The antibody Fv in this run covers a helical face of cytochrome c oxidase assembly protein subunit 17 and the loops beside it, a surface where charged side chains mingle with hydrophobic ones. All structures and binding outcomes here are computed predictions, not assay measurements.

Target: MGSSLTTPLNITDESKTSAKKKKICCVCLDTKKLRDECIVNLGEQKCKKYIDDHNQCLRNEGFDIK

Starting design: VH: QVQLQESGPGLVKPSETLSLTCTVSGGDDSLNYFAVGWIRQPPGKGLEWIGSIFGEGATAYNPSLKSRVTISVDTSKNQFSLKMNSMTAADTAVYYCARGLENVFDSPSYDTDFLILYWGQGTLVTVSS VL: QSALTQPPSVSGAPGQRVAISCTGSSANIGDGGEVHWYQQLPRTAPKLLIYGNDGRTSGVPDRFSGSQSGTSASLVITGLQPEDEADYFCQSFGDSDDGNVFGTGTKVTVL

Predicted starting complex, target first:
Amino acid sequence: MGSSLTTPLNITDESKTSAKKKKICCVCLDTKKLRDECIVNLGEQKCKKYIDDHNQCLRNEGFDIK
Amino acid sequence: QVQLQESGPGLVKPSETLSLTCTVSGGDDSLNYFAVGWIRQPPGKGLEWIGSIFGEGATAYNPSLKSRVTISVDTSKNQFSLKMNSMTAADTAVYYCARGLENVFDSPSYDTDFLILYWGQGTLVTVSS
Amino acid sequence: QSALTQPPSVSGAPGQRVAISCTGSSANIGDGGEVHWYQQLPRTAPKLLIYGNDGRTSGVPDRFSGSQSGTSASLVITGLQPEDEADYFCQSFGDSDDGNVFGTGTKVTVL
């Protein structure tokens, strides 16, 4: 997966090609949508399952979530 | 209900540093689950995201402002702050503190989504001699 | 820094339909960036109206609807009411390294 690489590179990983690397903003969108919907409508205290599910998706994508 | 209130000077001289504080009330321990941040709006104009921070850790800043902006949190006081160096007349604006959700809190987040749930009432900062 | 483009103003009589476009690019809205909408009544702070392209927050009437297609998003107000007169801003992430960006804003006028 090459990319528009220059010397300083972001990392983890690339591209302006048809096999595009996903942007950090845009990973785990299905779990994000469920978390956001729950929190917006019911408040954080009723949404622990959805928060945990989204955080687990982020961990599976390699982010270091608490 | 969660409420946010900005405090700080309304007048700043050119080249000096703006320092604002936002106090969060009505929420509990929520800084650990939510991002907080700053948005500004020049009079009669649109909204500009300045930056956000999750807890006491990960920050994201508007790239056009990043070199002169610092956002920090004091959880013992339920407060977070904005410092912006080298103020000019172009920085005259209403400054809002904000609280909301980001997609990813634990990485350099310059291309992350900040869904704003709560806004402060705003404070006008004028940059003038 | 790039902003999402909105028409500066739209207007309609009470009961009519107005639509507000929010135009981004293949690098933001077209690349999976969600679009949020904020309503700003005169001399007040903005408030969240629509989240995640099409979700209404609690208390927002169903005459407000959001949508996203391609590189653009749209906010539609049907049955326009005098209290809908406000500024409306879309928001998404910006093109690479821009962070979060707002749209240029649209003033809705009720005639």
């Amino acid at each position: 997966m090459g990319s528009s690489l220059t010397t300083p590179l972001n990392i983890t990983d690339e591209s302006k090609t048809s096999a595009k690397k996903k942007k950090i903003c845009c990973v785990c969108l299905d779990t994000k949508k469920l978390r956001d919907e729950c929190i917006v409508n019911l408040g954080e205290q009723k949404c622990k399952k959805y928060i945990d599910d989204h955080n687990q998706c982020l961990r599976n994508e390699g982010f270091d979530i608490k | 209900q969660v409420q946010l209130q900005e405090s700080g000077p309304g007048l700043v001289k050119p080249s000096e540093t703006l320092s604002l504080t936002c106090t969060v009330s009505g929420g509990d321990d929520s800084l650990n689950y939510f991002a907080v941040g700053w948005i500004r709006q020049p009079p009669g104009k649109g909204l500009e995201w300045i930056g956000s921070i999750f807890g006491e850790g990960a920050t994201a800043y508007n790239p056009s402002l990043k070199s002169r902006v610092t956002i920090s949190v004091d959880t013992s006081k339920n407060q977070f702050s904005l410092k912006m160096n080298s103020m000019t007349a172009a920085d005259t604006a209403v400054y809002y503190c904000a609280r909301g959700l980001e997609n990813v809190f634990d990485s350099p987040s310059y291309d992350t989504d900040f869904l704003i749930l709560y806004w402060g009432q705003g404070t006008l900062v004028t940059v003038s001699s | 820094q790039s902003a999402l483009t909105q028409p500066p103003s739209v207007s309609g009589a009470p009961g009519q339909r107005v639509a507000i476009s929010c135009t981004g690019s293949s690098a933001n809205i077209g690349d999976g960036g969600e679009v949020h909408w904020y309503q700003q009544l005169p001399r007040t702070a903005p408030k969240l109206l629509i989240y995640g392209n099409d979700g209404r927050t609690s208390g927002v009437p169903d005459r407000f609807s959001g949508s996203q297609s391609g590189t653009s998003a749209s906010l539609v107000i049907t049955g326009l009411q005098p209290e809908d007169e406000a500024d409306y801003f879309c928001q998404s992430f910006g093109d690479s390294d821009d962070g979060n960006v707002f749209g240029t804003g649209t003033k809705v006028t009720v005639l």

Numbering runs sequentially along each chain, and residues without a heavy-chain or light-chain label belong to the target. Each round starts from the working design, the best so far.

With heavy-chain E102I+N103G+D113E, all in CDR-H3, the binder is a stronger predicted hit than the starting design. Heavy-chain Gly103 gives up the asparagine's hydrogen bonds to Cys25, Val27 and His54, but takes over the backbone bond to Arg35 from its neighbour. The longer heavy-chain Glu113 keeps the salt bridge to Lys32 and adds packing on Cys25. Further along the loop, contacts form with Ile39, Asn55 and Asp64, so glycine may let it settle differently. All three changes carry forward.

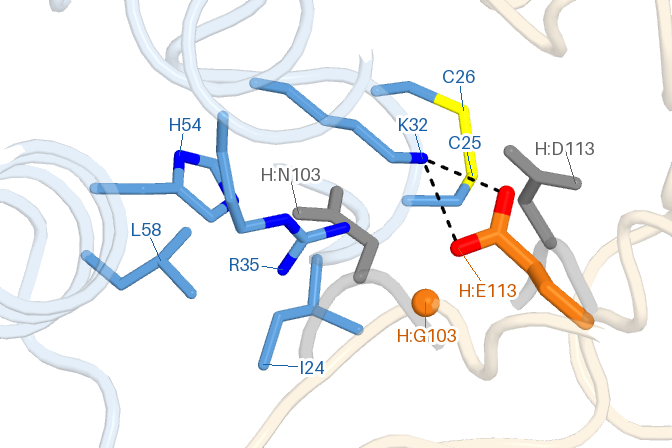
Heavy-chain N103G+D113E near Cys25, Lys32, Arg35 and His54, with old side chains gray, new ones orange and target residues blue. These views use one predicted model apiece and draw its polar contacts as dashes; the text goes by what most predictions agree on, which may be fewer bonds.

The predicted affinity of heavy-chain S107N plus light-chain G32D comes out far behind the working design. Heavy-chain Asn107 loses the serine's hydrogen bond to the Asp64 backbone. In CDR-L1, light-chain Asp32 packs on Cys26, but light-chain Asp31 loses its salt bridge to Lys23. Either loss could matter.

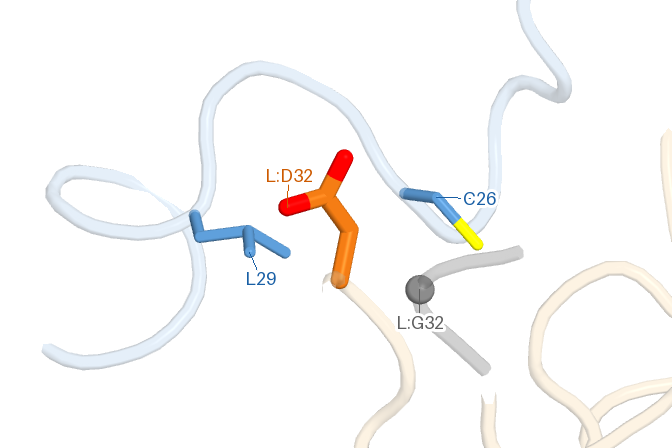
Light-chain G32D beside Cys26 and Leu29.

Heavy-chain L31S plus light-chain G33Y is predicted to enhance affinity. Heavy-chain residue 31 has no steady contact either way. Light-chain Tyr33 packs on Cys25 where glycine only grazed Cys26, and light-chain Asp95 gains a salt bridge to Lys23. An aromatic ring covering the cysteine loop is the likelier contributor, though it is not tested alone. Both changes are kept.

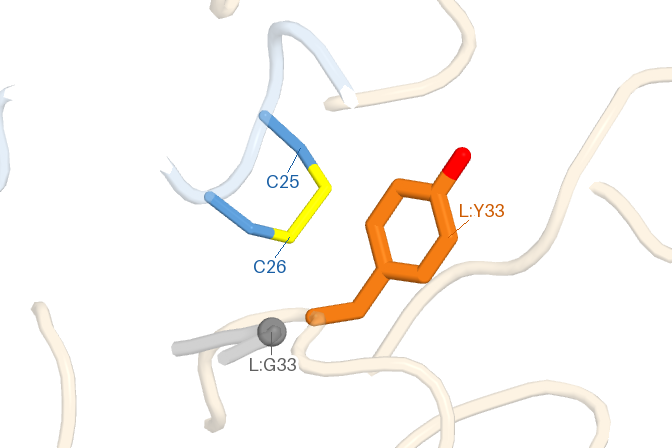
Light-chain G33Y beside Cys25 and Cys26.

Following heavy-chain D28E+P108Q+L115R, modelled binding drops sharply. Heavy-chain Glu28 packs on Glu44, while heavy-chain Gln108 only skims the target. Heavy-chain Arg115, replacing a leucine that brushed Asp36 and Val40, forms a salt bridge with Asp36 but sits close to Lys32 and Arg35, whose repulsion may outweigh it. The pose shifts, and heavy-chain Phe105 leaves Arg35 and Ile39.

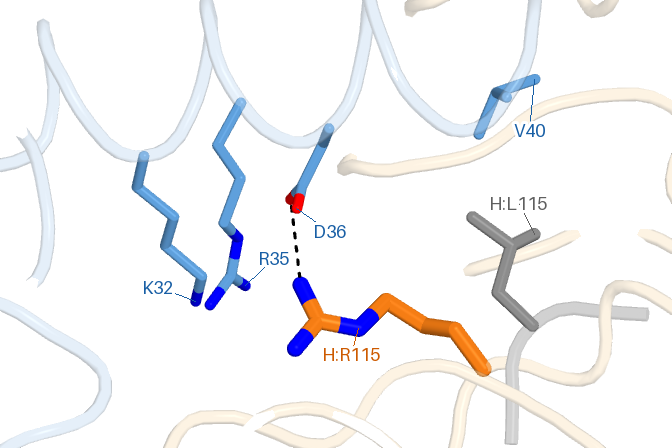
Heavy-chain L115R among Lys32, Arg35, Asp36 and Val40.

For heavy-chain S107E plus light-chain G94D, predicted binding is lower. Heavy-chain Glu107 brings negative charge close to Asp64, which the serine only grazed, and heavy-chain Asp106 loses its backbone bond to Lys66. Light-chain residue 94 stays off the target. Repulsion in this particular pose is a plausible cause.

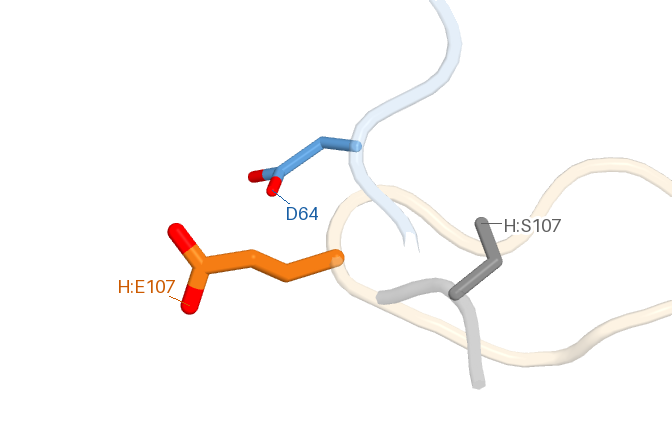
Heavy-chain S107E near Asp64, with the old binder laid onto the new pose.

Heavy-chain F34Y+F105L+S107G plus light-chain D31S makes a weaker predicted hit. Heavy-chain Tyr34 loosens the packing on Glu44, and heavy-chain Leu105 abandons the phenylalanine's seat on Arg35, Ile39 and Ile51. Heavy-chain Gly107 makes no steady contact, and light-chain Ser31 forfeits the Lys23 salt bridge. The losses are too scattered to blame on one change.

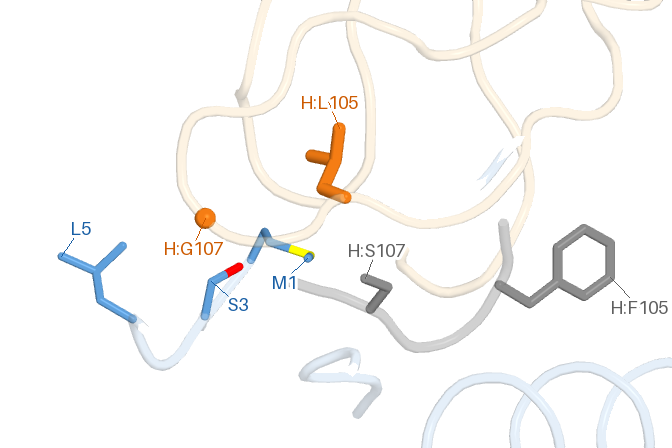
Heavy-chain F105L+S107G with Met1, Ser3 and Leu5, the old binder laid onto the new pose.

In predicted affinity, heavy-chain S107Q+L115R trails the working design badly. Heavy-chain Gln107 is out of contact, and heavy-chain Arg115 again pairs with Asp36 while crowding Lys32 and Arg35. This second large drop suggests that arginine is poorly suited here, though it never appears alone.

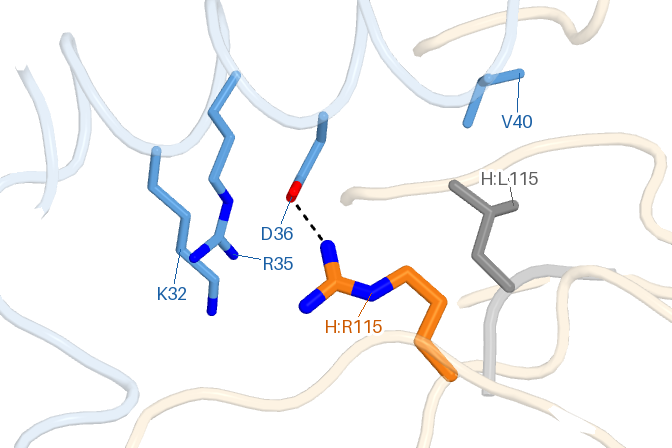
Heavy-chain L115R with Lys32, Arg35, Asp36 and Val40.

Heavy-chain F34Y+F105I+P108D+E113S is expected to reduce affinity. Heavy-chain Tyr34 again only grazes Glu44, and the other new side chains hold no steady contact as the pose shifts. Heavy-chain Ser113, short and neutral, cannot replace the glutamate's salt bridge to Lys32 or its packing on Cys25, which probably contributes.

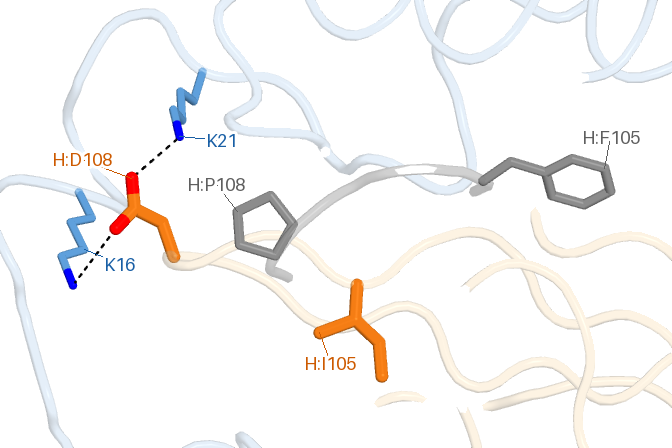
Heavy-chain F105I+P108D with Lys16 and Lys21, the old binder laid onto the new pose.

After heavy-chain D106A+L115A plus light-chain Y51F+D95Y, modelled binding is reduced. Light-chain Phe51, in the framework, preserves the tyrosine's packing on Asp36, Glu37 and Val40, so those contacts seem to need only the ring. The cost may lie elsewhere in the shifted pose: heavy-chain Ala106 loses hydrogen bonds to Asn55 and Lys66, heavy-chain Ala115 makes no contact, and light-chain Tyr95 trades the Lys23 salt bridge for packing.

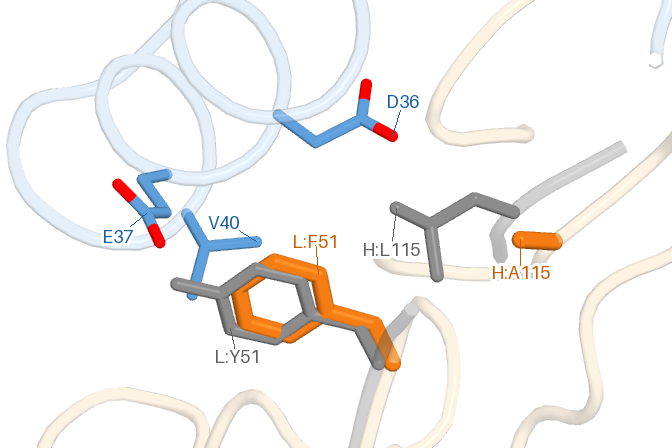
Light-chain Y51F and heavy-chain L115A near Asp36, Glu37 and Val40, with the old binder laid onto the new pose.

For heavy-chain G103A plus light-chain G32N+G33R, predicted binding holds about steady. Heavy-chain Ala103 keeps the backbone bond to Arg35 and adds packing on Ile24 and Cys25, while light-chain Asn32 merely brushes Cys26. Light-chain Arg33 still covers Cys25 but brings positive charge near Lys23. Gains and losses may cancel as the pose shifts, and the working design stays as it is.

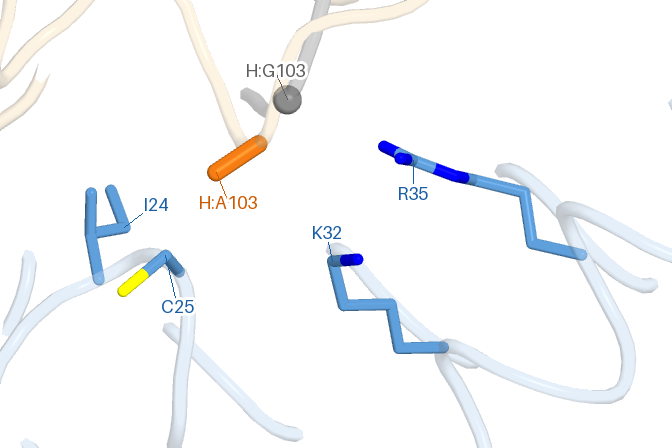
Heavy-chain G103A among Ile24, Cys25, Lys32 and Arg35.

With heavy-chain F105D+S107G plus light-chain E34Q, the binder is a much weaker predicted hit. Heavy-chain Asp105 leaves the largely hydrophobic patch that phenylalanine covered, and heavy-chain Gly107 only grazes Ser4. Light-chain Gln34 removes a like charge near Asp36, but reduces the Lys32 salt bridge to a hydrogen bond, probably a poor trade. The pose moves, and heavy-chain Gly103 loses its bond to Arg35.

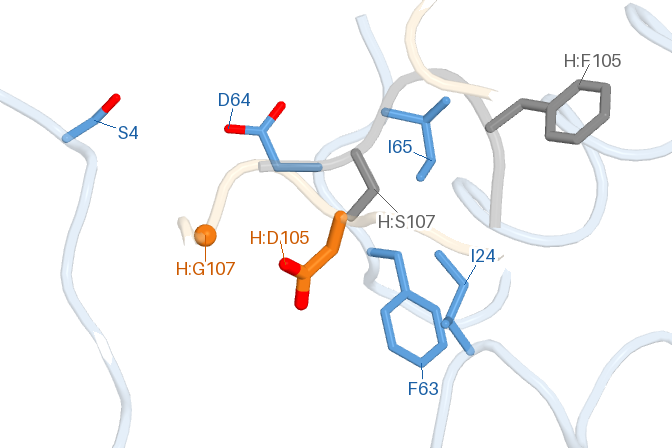
Heavy-chain F105D+S107G with Ser4, Ile24, Phe63, Asp64 and Ile65, the old binder laid onto the new pose.

The computed affinity of heavy-chain Y33L+T112L comes out behind. In CDR-H1, heavy-chain Leu33 keeps Ile51 but loses Glu44, suggesting that it lacks the tyrosine's reach. Heavy-chain residue 112 stays off the target, and the shifted pose pulls heavy-chain Phe105 from its patch.

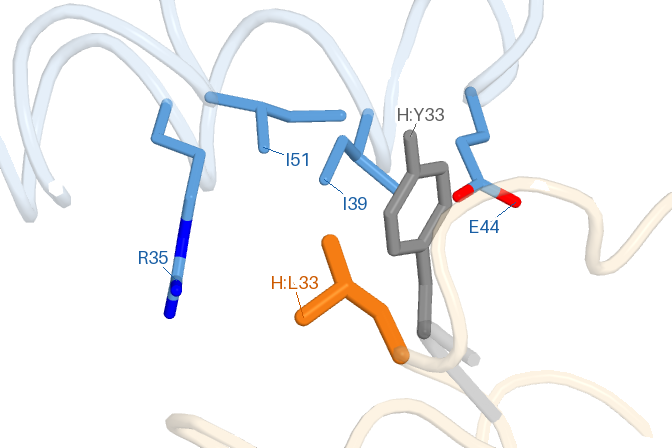
Heavy-chain Y33L near Arg35, Ile39, Glu44 and Ile51, with the old binder laid onto the new pose.

Light-chain D31S+Y51T+G55V+T57S is predicted to reduce affinity greatly. Light-chain Thr51 retains Val40 but loses the ring's packing on Asp36 and Glu37. Light-chain Ser57 loosens its hold on Val40, and light-chain Ser31 offers Lys23 a hydrogen bond in place of a salt bridge. New packing by light-chain Val55 on Lys33 and Glu37 apparently cannot compensate.

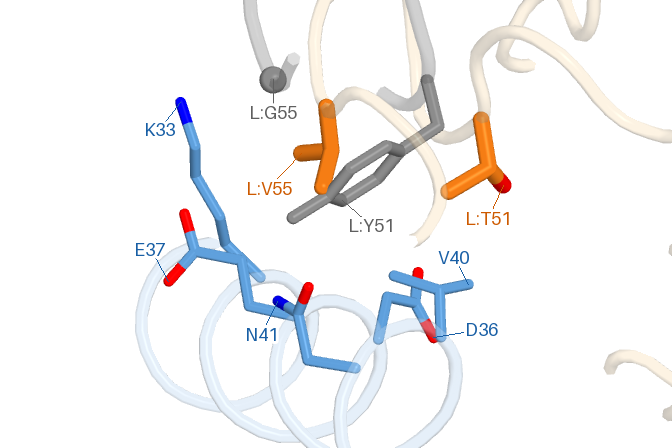
Light-chain Y51T+G55V near Lys33, Asp36, Glu37, Val40 and Asn41.

Following heavy-chain V104G+S107E+S109Y plus light-chain T57P, modelled binding is enhanced. Heavy-chain Tyr109 packs on Lys21 and Phe63, where serine made no contact; a ring suits both the lysine's aliphatic stem and an aromatic partner. Heavy-chain Gly104 gives up packing on Ile24, while light-chain Pro57 keeps Val40. In the shifted pose, heavy-chain Glu107 is out of contact, without its earlier approach to Asp64. Heavy-chain Phe105 leaves its patch, evidently dispensable here, and heavy-chain Tyr33 picks up Ile39. All four changes carry forward, their separate effects unknown.

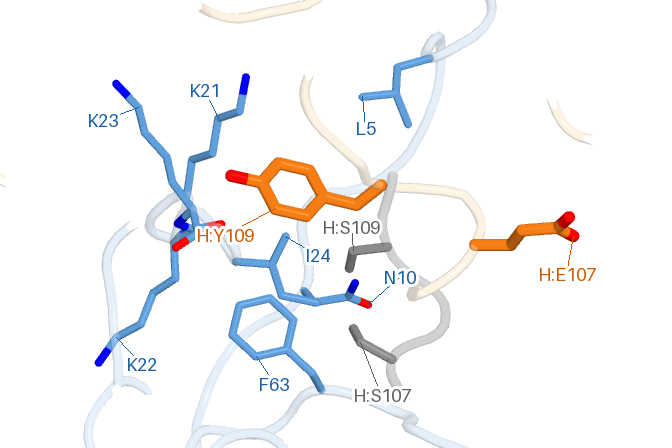
Heavy-chain S109Y+S107E near Lys21, Lys23, Ile24 and Phe63, with the old binder laid onto the new pose.

For heavy-chain Y33L+L117I plus light-chain G55S, predicted binding is lower. Heavy-chain Leu33 loses the tyrosine's packing on Ile39 and Ile51, and CDR-H3 loses backbone bonds to Arg35 and His54. Heavy-chain Ile117 gains packing on Val40, while light-chain Ser55 only brushes Lys33. Leucine again looks a poor substitute for the ring.

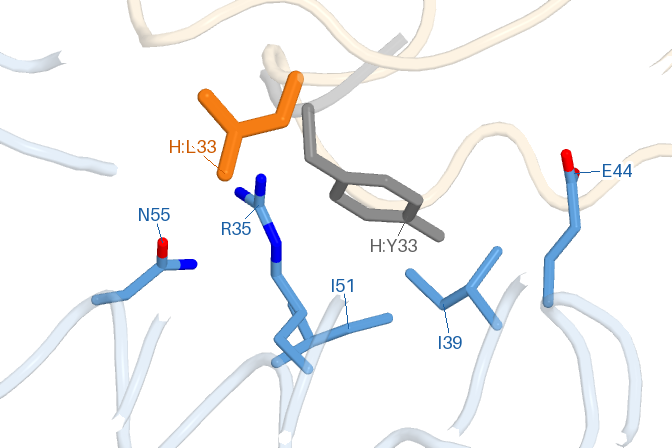
Heavy-chain Y33L among Arg35, Ile39, Glu44, Ile51 and Asn55.

The best design overall comes from round 14 and carries heavy-chain L31S+E102I+N103G+V104G+S107E+S109Y+D113E and light-chain G33Y+T57P. It is predicted to bind far better than the start, with a confidently modelled interface.

Final design: VH: QVQLQESGPGLVKPSETLSLTCTVSGGDDSSNYFAVGWIRQPPGKGLEWIGSIFGEGATAYNPSLKSRVTISVDTSKNQFSLKMNSMTAADTAVYYCARGLIGGFDEPYYDTEFLILYWGQGTLVTVSS VL: QSALTQPPSVSGAPGQRVAISCTGSSANIGDGYEVHWYQQLPRTAPKLLIYGNDGRPSGVPDRFSGSQSGTSASLVITGLQPEDEADYFCQSFGDSDDGNVFGTGTKVTVL

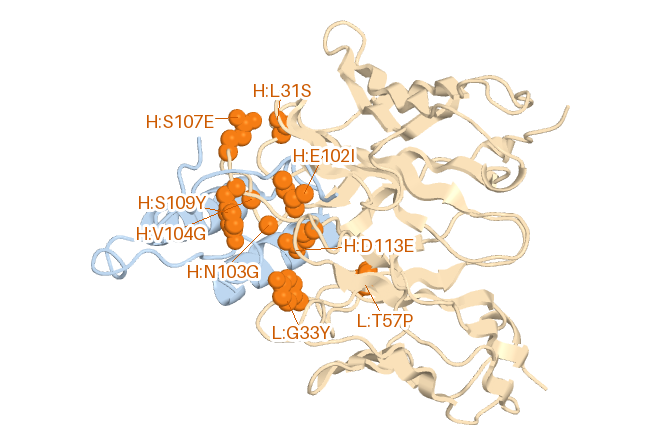
The final complex, target pale blue and binder pale orange, with side chains that differ from the start as orange spheres.

The predictions favor aromatic rings spread across this surface: heavy-chain Tyr33 on Ile39 and Ile51, heavy-chain Phe34 on Glu44, heavy-chain Tyr109 on Lys21 and Phe63, light-chain Tyr33 on Lys23 and the cysteines, and light-chain Tyr51 over Asp36, Glu37 and Val40. They favor acids at heavy-chain 113 and light-chain 34 for Lys32, and at light-chain 54 for Lys33. A small residue at heavy-chain 103 suits the backbone bond to Arg35. They disfavor designs that shrink the rings at heavy-chain 33 or light-chain 51, remove the acids facing Lys32, or put arginine at heavy-chain 115, between opposite charges. Because every round combines changes, each preference remains an inference.